Scientist: The target is a bacterial N-acetyltransferase, or possibly one domain of it: MTIQQSDDGKHGTFQLFEGKVLAGEMAYTWAGDEMLIIDHTDVNEDFRGQGVGRKLLDELIAFVRERQVKVIPLCPFAKSVFDKDPSIRDVLKV

The starting design is a nanobody: EVQLVESGGGVVQPGGSLRLSCAASGSTGRLLLAAWYRQAPGKQRELVALILEDGTTDSADSVKGRFTISRVNAKDTVYLQMNSLRPEDTALYYCYMLFRRGSPADDYWGQGTLVTVSS

A model of the two together, with the target as the first chain:
């Protein structure tokens, strides 16, 4: 599986692929240069139970740590992971 | 098309107060987040305060205790109450709103309202 990121300076996505099949997507929106809003997460039903959402979140976390950017997880999936895992809360804005 | 209109900026003495307003017009959808940013001459734009759909707020350390962001739930209107104003609060203040109409969410910026704090 490979993750691809696209970012046009306003909106971005992380997409996880199995070959040419999209397994899932995590979308985000910039609010200024120092804050990133996780908008939604979609997981392909054929890939449920394979940790697709967590793999996407982990890639987003690596991205924001490298840039010292804070995150607001409006997406319920992302919010629930931050609620359960103290090790990633260093990137939270609120 | 959605447009944000800020108002309430002006000239005020140190220690004074101002209330900024931002109203969204057009067919907006569900407001997920609103914020105020500011930019002083020669400086980068900085986040001043934000408010989430569930009412959670946060503000910059430099304005904590002095500025309060609030929202009218029945309208797409956001306020910034600015108390105990200081000369370093002088800046162009921008409203930011994130709406859900579909995917991705749509964000909008206002044109800004000027706040000048001087004696």
């Amino acid at each position: 599986m490979t993750i691809q990121q696209s970012d046009d300076g306003k909106h971005g996505t992380f997409q996880l692929f199995e070959g040419k099949v999209l397994a899932g997507e995590m979308a985000y929106t910039w609010a200024g240069d120092e804050m990133l809003i996780i908008d939604h997460t979609d997981v392909n039903e054929d890939f449920r139970g394979q940790g697709v959402g967590r793999k996407l979140l982990d890639e987003l976390i690596a991205f924001v740590r490298e840039r010292q950017v804070k995150v607001i997880p409006l997406c319920p999936f992302a919010k629930s992971v931050f609620d359960k895992d103290p090790s990633i809360r260093d990137v939270l804005k609120v | 098309e959605v447009q944000l209109v800020e108002s309430g900026g002006g000239v005020v003495q140190p220690g004074g107060s101002l209330r900024l307003s931002c109203a969204a017009s057009g067919s907006t959808g569900r407001l997920l987040l609103a914020a105020w940013y500011r930019q002083a001459p020669g400086k980068q734009r900085e986040l001043v305060a934000l408010i989430l759909e569930d009412g959670t707020t946060d503000s910059a350390d430099s304005v904590k205790g002095r500025f309060t962001i609030s929202r009218v739930n029945a309208k797409d209107t956001v306020y910034l109450q600015m108390n105990s104003l200081r000369p370093e609060d002088t800046a162009l203040y921008y409203c930011y709103m994130l709406f859900r109409r579909g995917s991705p969410a749509d964000d909008y910026w206002g044109q800004g309202t000027l706040v000048t704090v001087s004696s």

Numbering runs sequentially along each chain, without an antibody scheme. How does the nanobody sit?

Colleague: It lies across several strands and their neighbouring loops. Binder leucines 32, 33, 47, 50, 52 and 98 cover the target's Met35, Ile37, Ile72 and Leu74, while its CDR3 loop reaches the target's Lys10, His11, Asp39 and His40. All structures and binding changes here are computed, not measured.

Scientist: The first round is Leu33Val + Asp58Trp + Ala105Arg. Leu33 touches the target's Ile37, Asp58 forms a salt bridge with its Lys93, and Ala105's backbone hydrogen-bonds to its His11 and Asp39. How is the bound state affected?

Colleague: It is predicted to be greatly destabilised. No reliable pose emerges. Tryptophan cannot keep the salt bridge, but any of these swaps could be responsible.

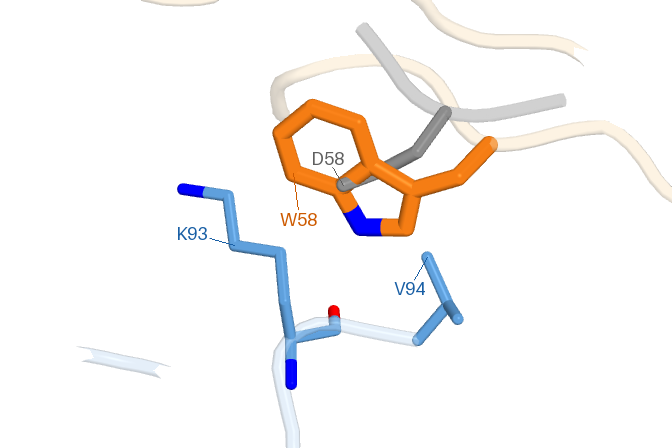
Asp58Trp beside the target's Lys93 and Val94, with the old side chain gray, the new one orange and target residues blue. Only one of the repeated predictions is pictured each time, with dashes for its possible hydrogen bonds; the text counts only contacts that most of the models share.

Scientist: In CDR2, Leu52 rests on the target's Ile72. Does Leu52Arg weaken or strengthen the grip?

Colleague: It weakens the predicted grip sharply. Arginine lies against the target's Leu74, and the binder's Leu50 and Asp58 lose hold of the target's Lys93. A long, charged side chain probably suits this greasy patch poorly.

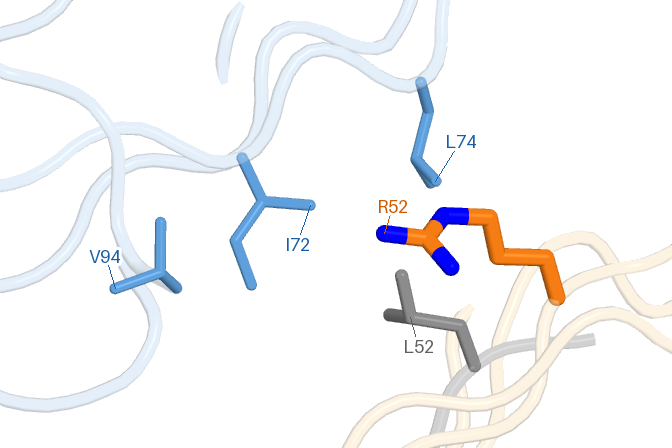
Leu52Arg with the target's Ile72, Leu74 and Val94.

Scientist: In CDR3, Tyr96 touches the target's Ala31, and Arg100 pairs with its Asp39. Does Tyr96Thr + Arg100His improve complementarity?

Colleague: No, predicted binding is far worse. Neither new residue keeps a lasting contact. Threonine may be too short to reach, though the swaps can't be separated.

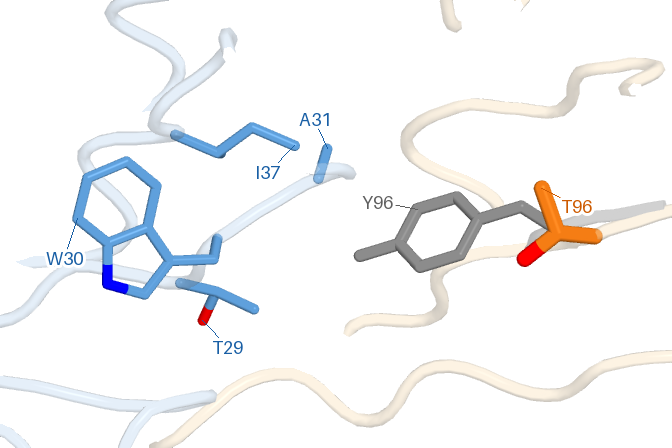
Tyr96Thr with the target's Thr29, Trp30, Ala31 and Ile37.

Scientist: Thr57 in CDR2 has no regular partner on the target. Does Thr57Ile strengthen or weaken the complex?

Colleague: Essentially neither, in the prediction. Isoleucine finds no partner either, so the starting design remains the parent sequence.

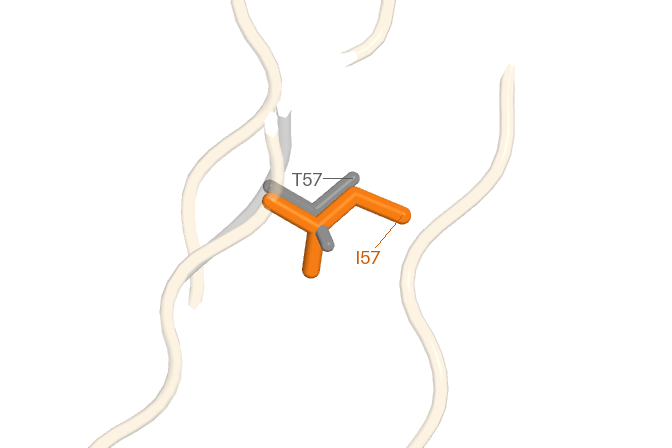
Thr57Ile, with no target residue close enough to draw.

Scientist: Back to Tyr96, against the target's Ala31. What does Tyr96Met do to the bound state?

Colleague: The modelled stability is about unaltered, and the swap isn't kept. Methionine still reaches Ala31, suggesting that a long nonpolar chain can stand in for the ring.

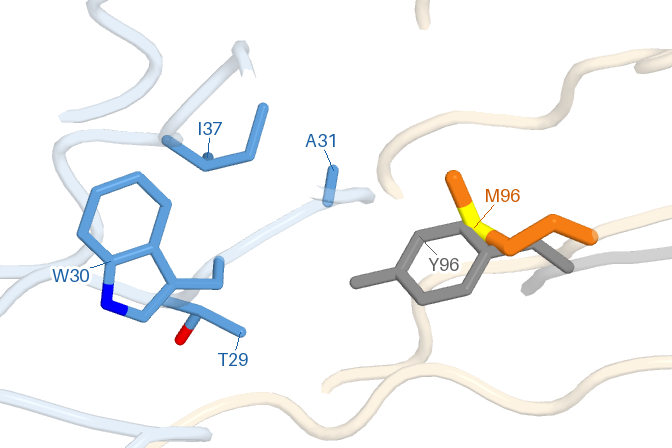
Tyr96Met with the target's Thr29, Trp30, Ala31 and Ile37.

Scientist: Next is Leu32Arg + Arg100Thr + Asp107Thr. Leu32 in CDR1 touches the target's Leu74, while Arg100 and Asp107 form salt bridges with its Asp39 and Lys10. What happens to the grip?

Colleague: It is predicted to strengthen, and this becomes the parent sequence. Arg32 stays on Leu74, Thr100 lets go, and Thr107 only grazes the target's Lys10 and Thr29. The binder's Tyr37, Leu98 and Ser103 gain packing against the target's Gly32, Thr29 and His40, respectively. The lost salt bridges seem dispensable, perhaps because exposed charges are well served by water, but no single swap can take the credit.

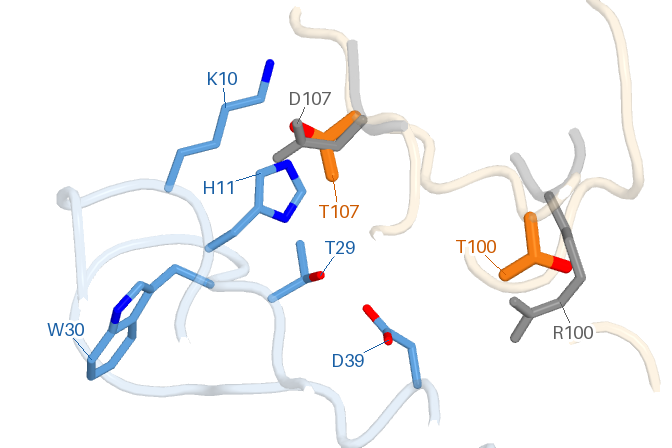
Asp107Thr + Arg100Thr with the target's Lys10, His11, Thr29, Trp30 and Asp39.

Scientist: Thr56 now touches the target's Val94, and Pro104 its His11. Does Thr56Tyr + Pro104Lys improve the fit?

Colleague: No, computed binding worsens greatly. Tyrosine keeps Val94, but lysine leaves His11, and the binder's Asp58 loses its salt bridge. Proline's rigidity may help shape CDR3, although the bulky tyrosine could also be at fault.

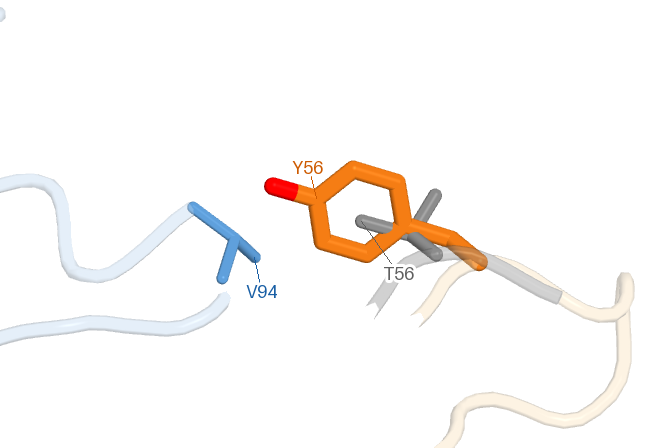
Thr56Tyr beside the target's Val94.

Scientist: Leu50 contacts the target's Met35, Ile72 and Lys93, with Thr56 on its Val94. Does Leu50Ala + Thr56Ile strengthen or weaken the complex?

Colleague: It weakens the predicted complex considerably. Alanine only brushes Met35, and isoleucine hardly meets Val94. Trimming the leucine plausibly leaves a gap, though that swap isn't isolated.

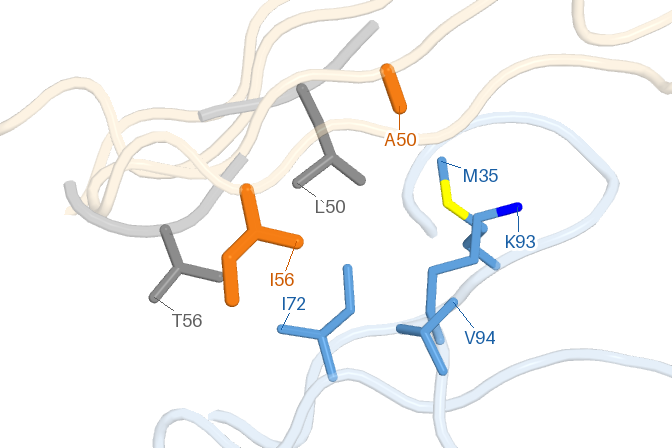
Leu50Ala + Thr56Ile with the target's Met35, Ile72, Lys93 and Val94.

Scientist: Leu98 sits on the target's Thr29 and Ile37, and Thr107 grazes its Lys10 and Thr29. How does Leu98Tyr + Thr107Val affect the bound state?

Colleague: It is predicted to be stabilised, and both swaps join the parent sequence. Tyrosine keeps leucine's contacts, extends to the target's Leu74 and Asp39, and hydrogen-bonds to that aspartate. Valine settles against Lys10 and Thr29. A broad ring with a polar tip seems suited to this mixed surface, though valine may share the credit.

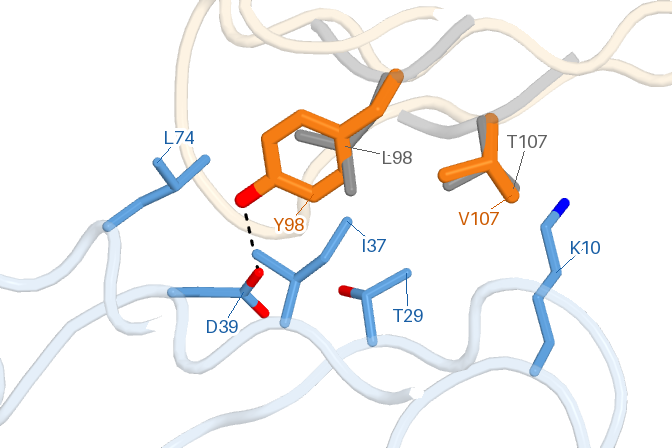
Leu98Tyr + Thr107Val with the target's Lys10, Thr29, Ile37, Asp39 and Leu74.

Scientist: Ser103 now just skims the target's His40. Does Ser103Arg loosen or tighten the grip?

Colleague: It tightens the predicted grip and is carried forward. Arginine lies along His40 and forms a salt bridge with the target's Asp42. Its length and charge probably both help, since serine cannot reach that far.

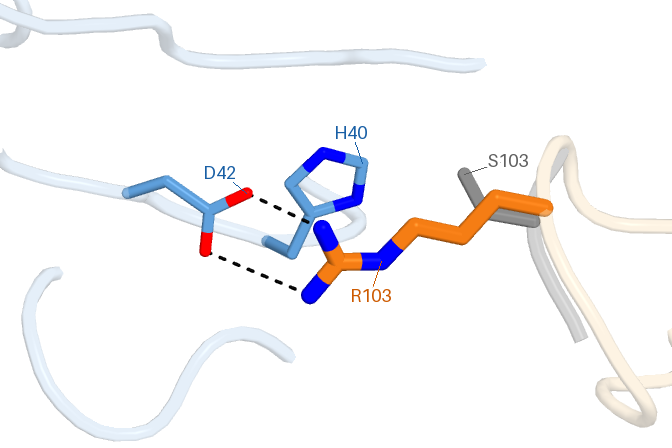
Ser103Arg with the target's His40 and Asp42.

Scientist: In this parent sequence, Leu52 touches the target's Val94. Does Leu52Phe improve complementarity?

Colleague: No, modelled binding worsens. The ring meets the target's Ile72 instead, while the binder's Leu33 and Thr56 lose the target's Ile37 and Val94, respectively. As with arginine, something larger than leucine seems to unsettle its neighbours.

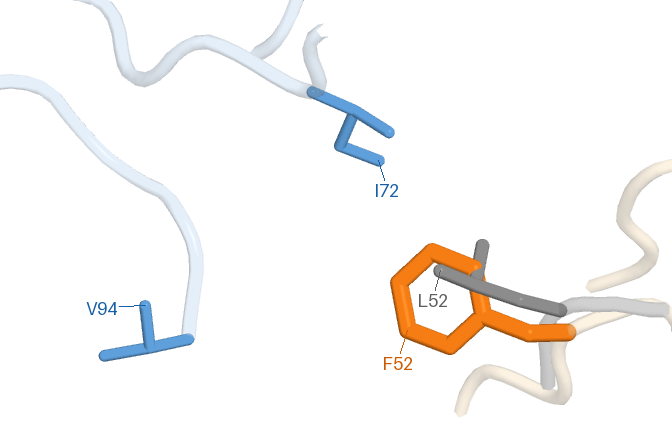
Leu52Phe with the target's Ile72 and Val94.

Scientist: Consider Leu50Asp + Arg103Gln + Ala105Leu. Leu50 touches the target's Met35 and Lys93, Arg103 its His40 and Asp42, and Ala105's backbone its His11. Is the complex stronger or weaker?

Colleague: Much weaker, by prediction. Aspartate gains a salt bridge with Lys93, but glutamine loses the one with Asp42, and leucine trades the His11 bond for contact with the target's Asp39. Placing a charge against Met35 may add to the cost.

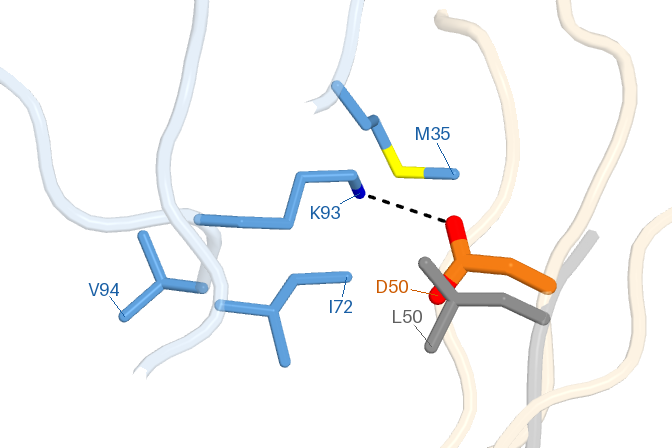
Leu50Asp with the target's Met35, Ile72, Lys93 and Val94.

Scientist: Arg32 touches the target's Leu74, and Val107 its Lys10 and Thr29. Tyr96 meets its Ala31 and now hydrogen-bonds to its Trp30 backbone. What does Arg32Leu + Tyr96Ile + Val107Tyr do to the bound state?

Colleague: It is expected to be greatly destabilised. Leucine keeps Leu74, isoleucine loses contact, and Tyr107 shifts to Trp30 and Ala31. Like threonine, isoleucine may lack the reach that tyrosine and methionine have at 96, but the blame could be shared.

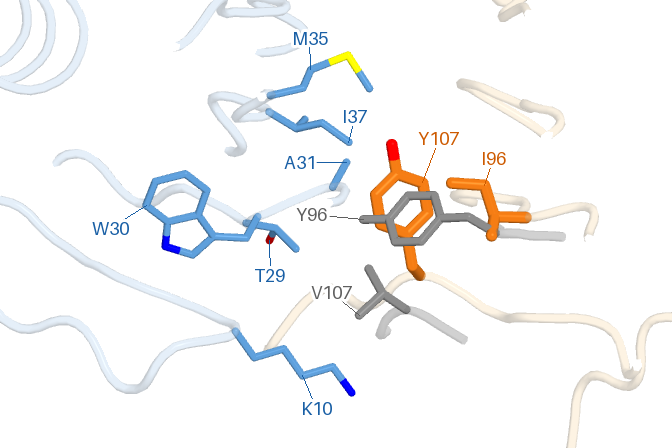
Val107Tyr + Tyr96Ile with target residues including Lys10, Thr29, Trp30 and Ala31.

Scientist: Ala34 and Thr57 have no consistent target contacts, while Ala105's backbone bonds to the target's His11. Does Ala34Ser + Thr57Ile + Ala105Val change the grip?

Colleague: The predicted grip is essentially unchanged, so the parent sequence stays. Serine and isoleucine remain unengaged. Valine gives up the His11 bond but touches the target's Thr29 and Asp39, possibly an even trade.

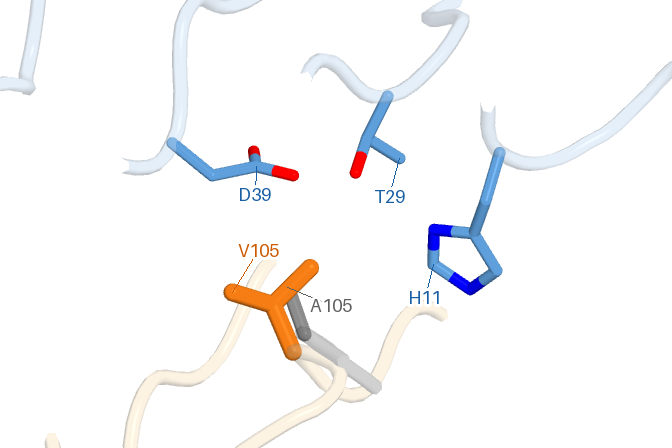
Ala105Val with the target's His11, Thr29 and Asp39.

Scientist: Tyr98 spans the target's Thr29, Ile37, Asp39 and Leu74. Does Tyr98Arg improve the fit?

Colleague: No, predicted binding is far worse, with no dependable pose. Arginine might in principle pair with Asp39, but it probably replaces the ring poorly over Ile37 and Leu74.

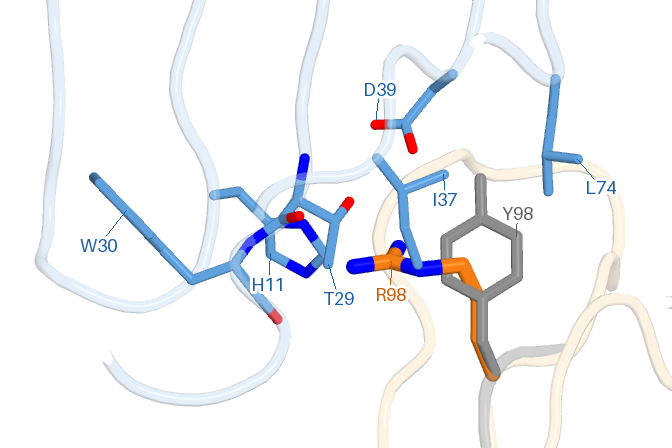
Tyr98Arg, with the variant laid onto the parent sequence's pose, near target residues including Thr29, Ile37, Asp39 and Leu74.

Scientist: Tyr98 hydrogen-bonds to the target's Asp39, and Arg103 pairs with its Asp42. Does Tyr98Phe + Arg103Val strengthen or weaken the complex?

Colleague: It weakens the computed complex. Phenylalanine keeps the ring's packing, and valine still touches the target's His40, but both links to the aspartates disappear. Those links likely matter, in unknown proportions.

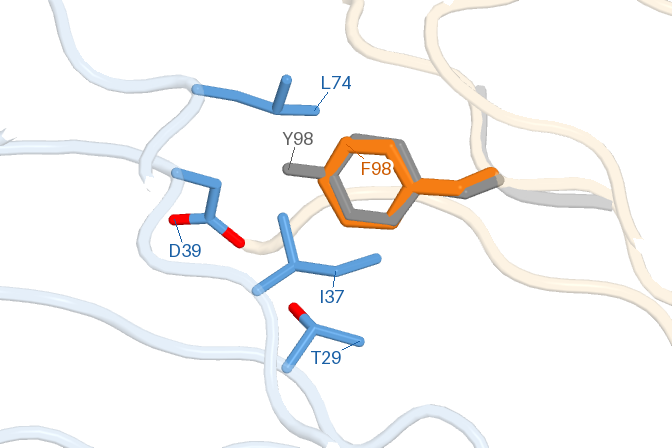
Tyr98Phe with the target's Thr29, Ile37, Asp39 and Leu74.

Scientist: Leu50 meets the target's Met35 and Lys93, Tyr96 its Trp30 and Ala31, and Pro104 its His11. How does Leu50Gly + Tyr96His + Pro104Asp affect the bound state?

Colleague: It is predicted to be severely destabilised. No trustworthy pose remains, so contacts can't identify the cause. Stripping nonpolar surface from separate parts of the interface is one plausible explanation.

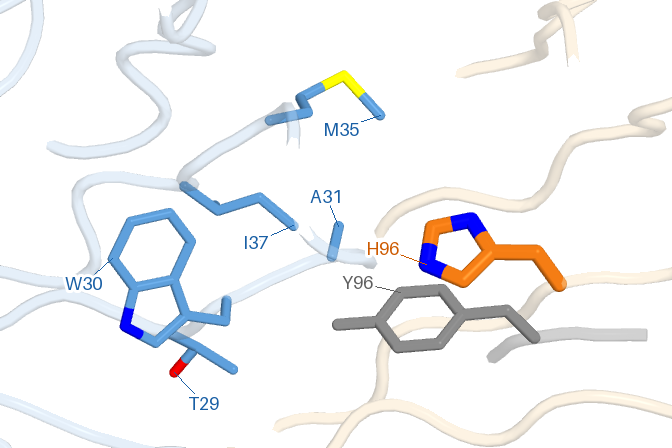
Tyr96His with target residues including Thr29, Trp30 and Ala31.

Scientist: With Tyr98 over the target's Ile37 and Asp39, and Ala105 bonded to its His11, does Tyr98Gln + Ala105Glu weaken or strengthen the grip?

Colleague: It weakens the predicted grip drastically. Neither new residue holds a contact, and the binder's Leu52 and Thr56 leave the target's Val94. Glutamine lacks the ring, and glutamate may be repelled by Asp39, so either could be responsible.

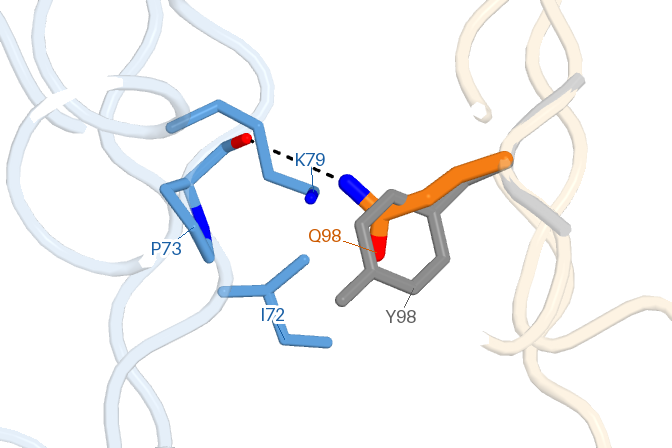
Tyr98Gln, with the old binder laid onto the new pose, near the target's Ile72, Pro73 and Lys79.

Scientist: Which design comes out best overall?

Colleague: The one carrying Leu32Arg + Leu98Tyr + Arg100Thr + Ser103Arg + Asp107Val. It is predicted to bind far better than the start, with a confidently modelled interface.

Its sequence is: EVQLVESGGGVVQPGGSLRLSCAASGSTGRLRLAAWYRQAPGKQRELVALILEDGTTDSADSVKGRFTISRVNAKDTVYLQMNSLRPEDTALYYCYMYFTRGRPADVYWGQGTLVTVSS

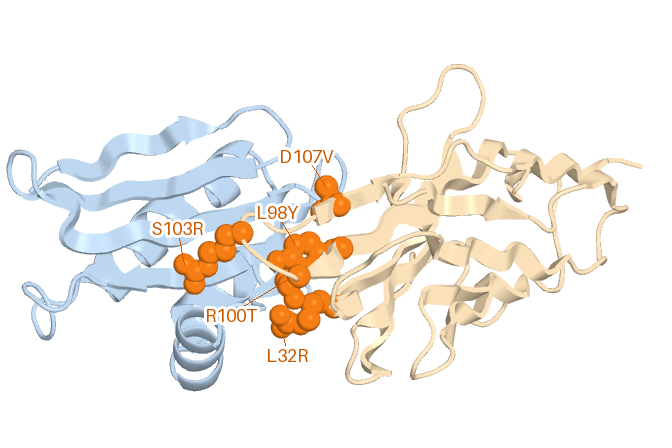
The whole final complex, with the target pale blue, the binder pale orange and side chains that differ from the start as orange spheres.

Scientist: So what does this target want from a binder?

Colleague: The predictions favor a nonpolar centre with well-placed polar partners around it. In the binder's CDR3, that means tyrosine at 98, covering the target's Ile37 and Leu74 while bonding to its Asp39, and arginine at 103, reaching its His40 and Asp42. Binder position 96 seems to need a long side chain, such as tyrosine or methionine, and 52 prefers leucine to arginine or phenylalanine.

Less certainly, since the evidence comes from combined swaps, they favor keeping the binder's Leu50 against the target's Met35, Asp58 beside its Lys93, Pro104 on its His11, and a compact valine at 107. Binder position 57 tolerates isoleucine without benefit.

They argue against losing the ring at 98, enlarging 52, or shrinking or charging 50. Salt bridges need judging individually: the one to the target's Asp42 accompanies a predicted gain, while those from the binder's original Arg100 and Asp107 appear expendable.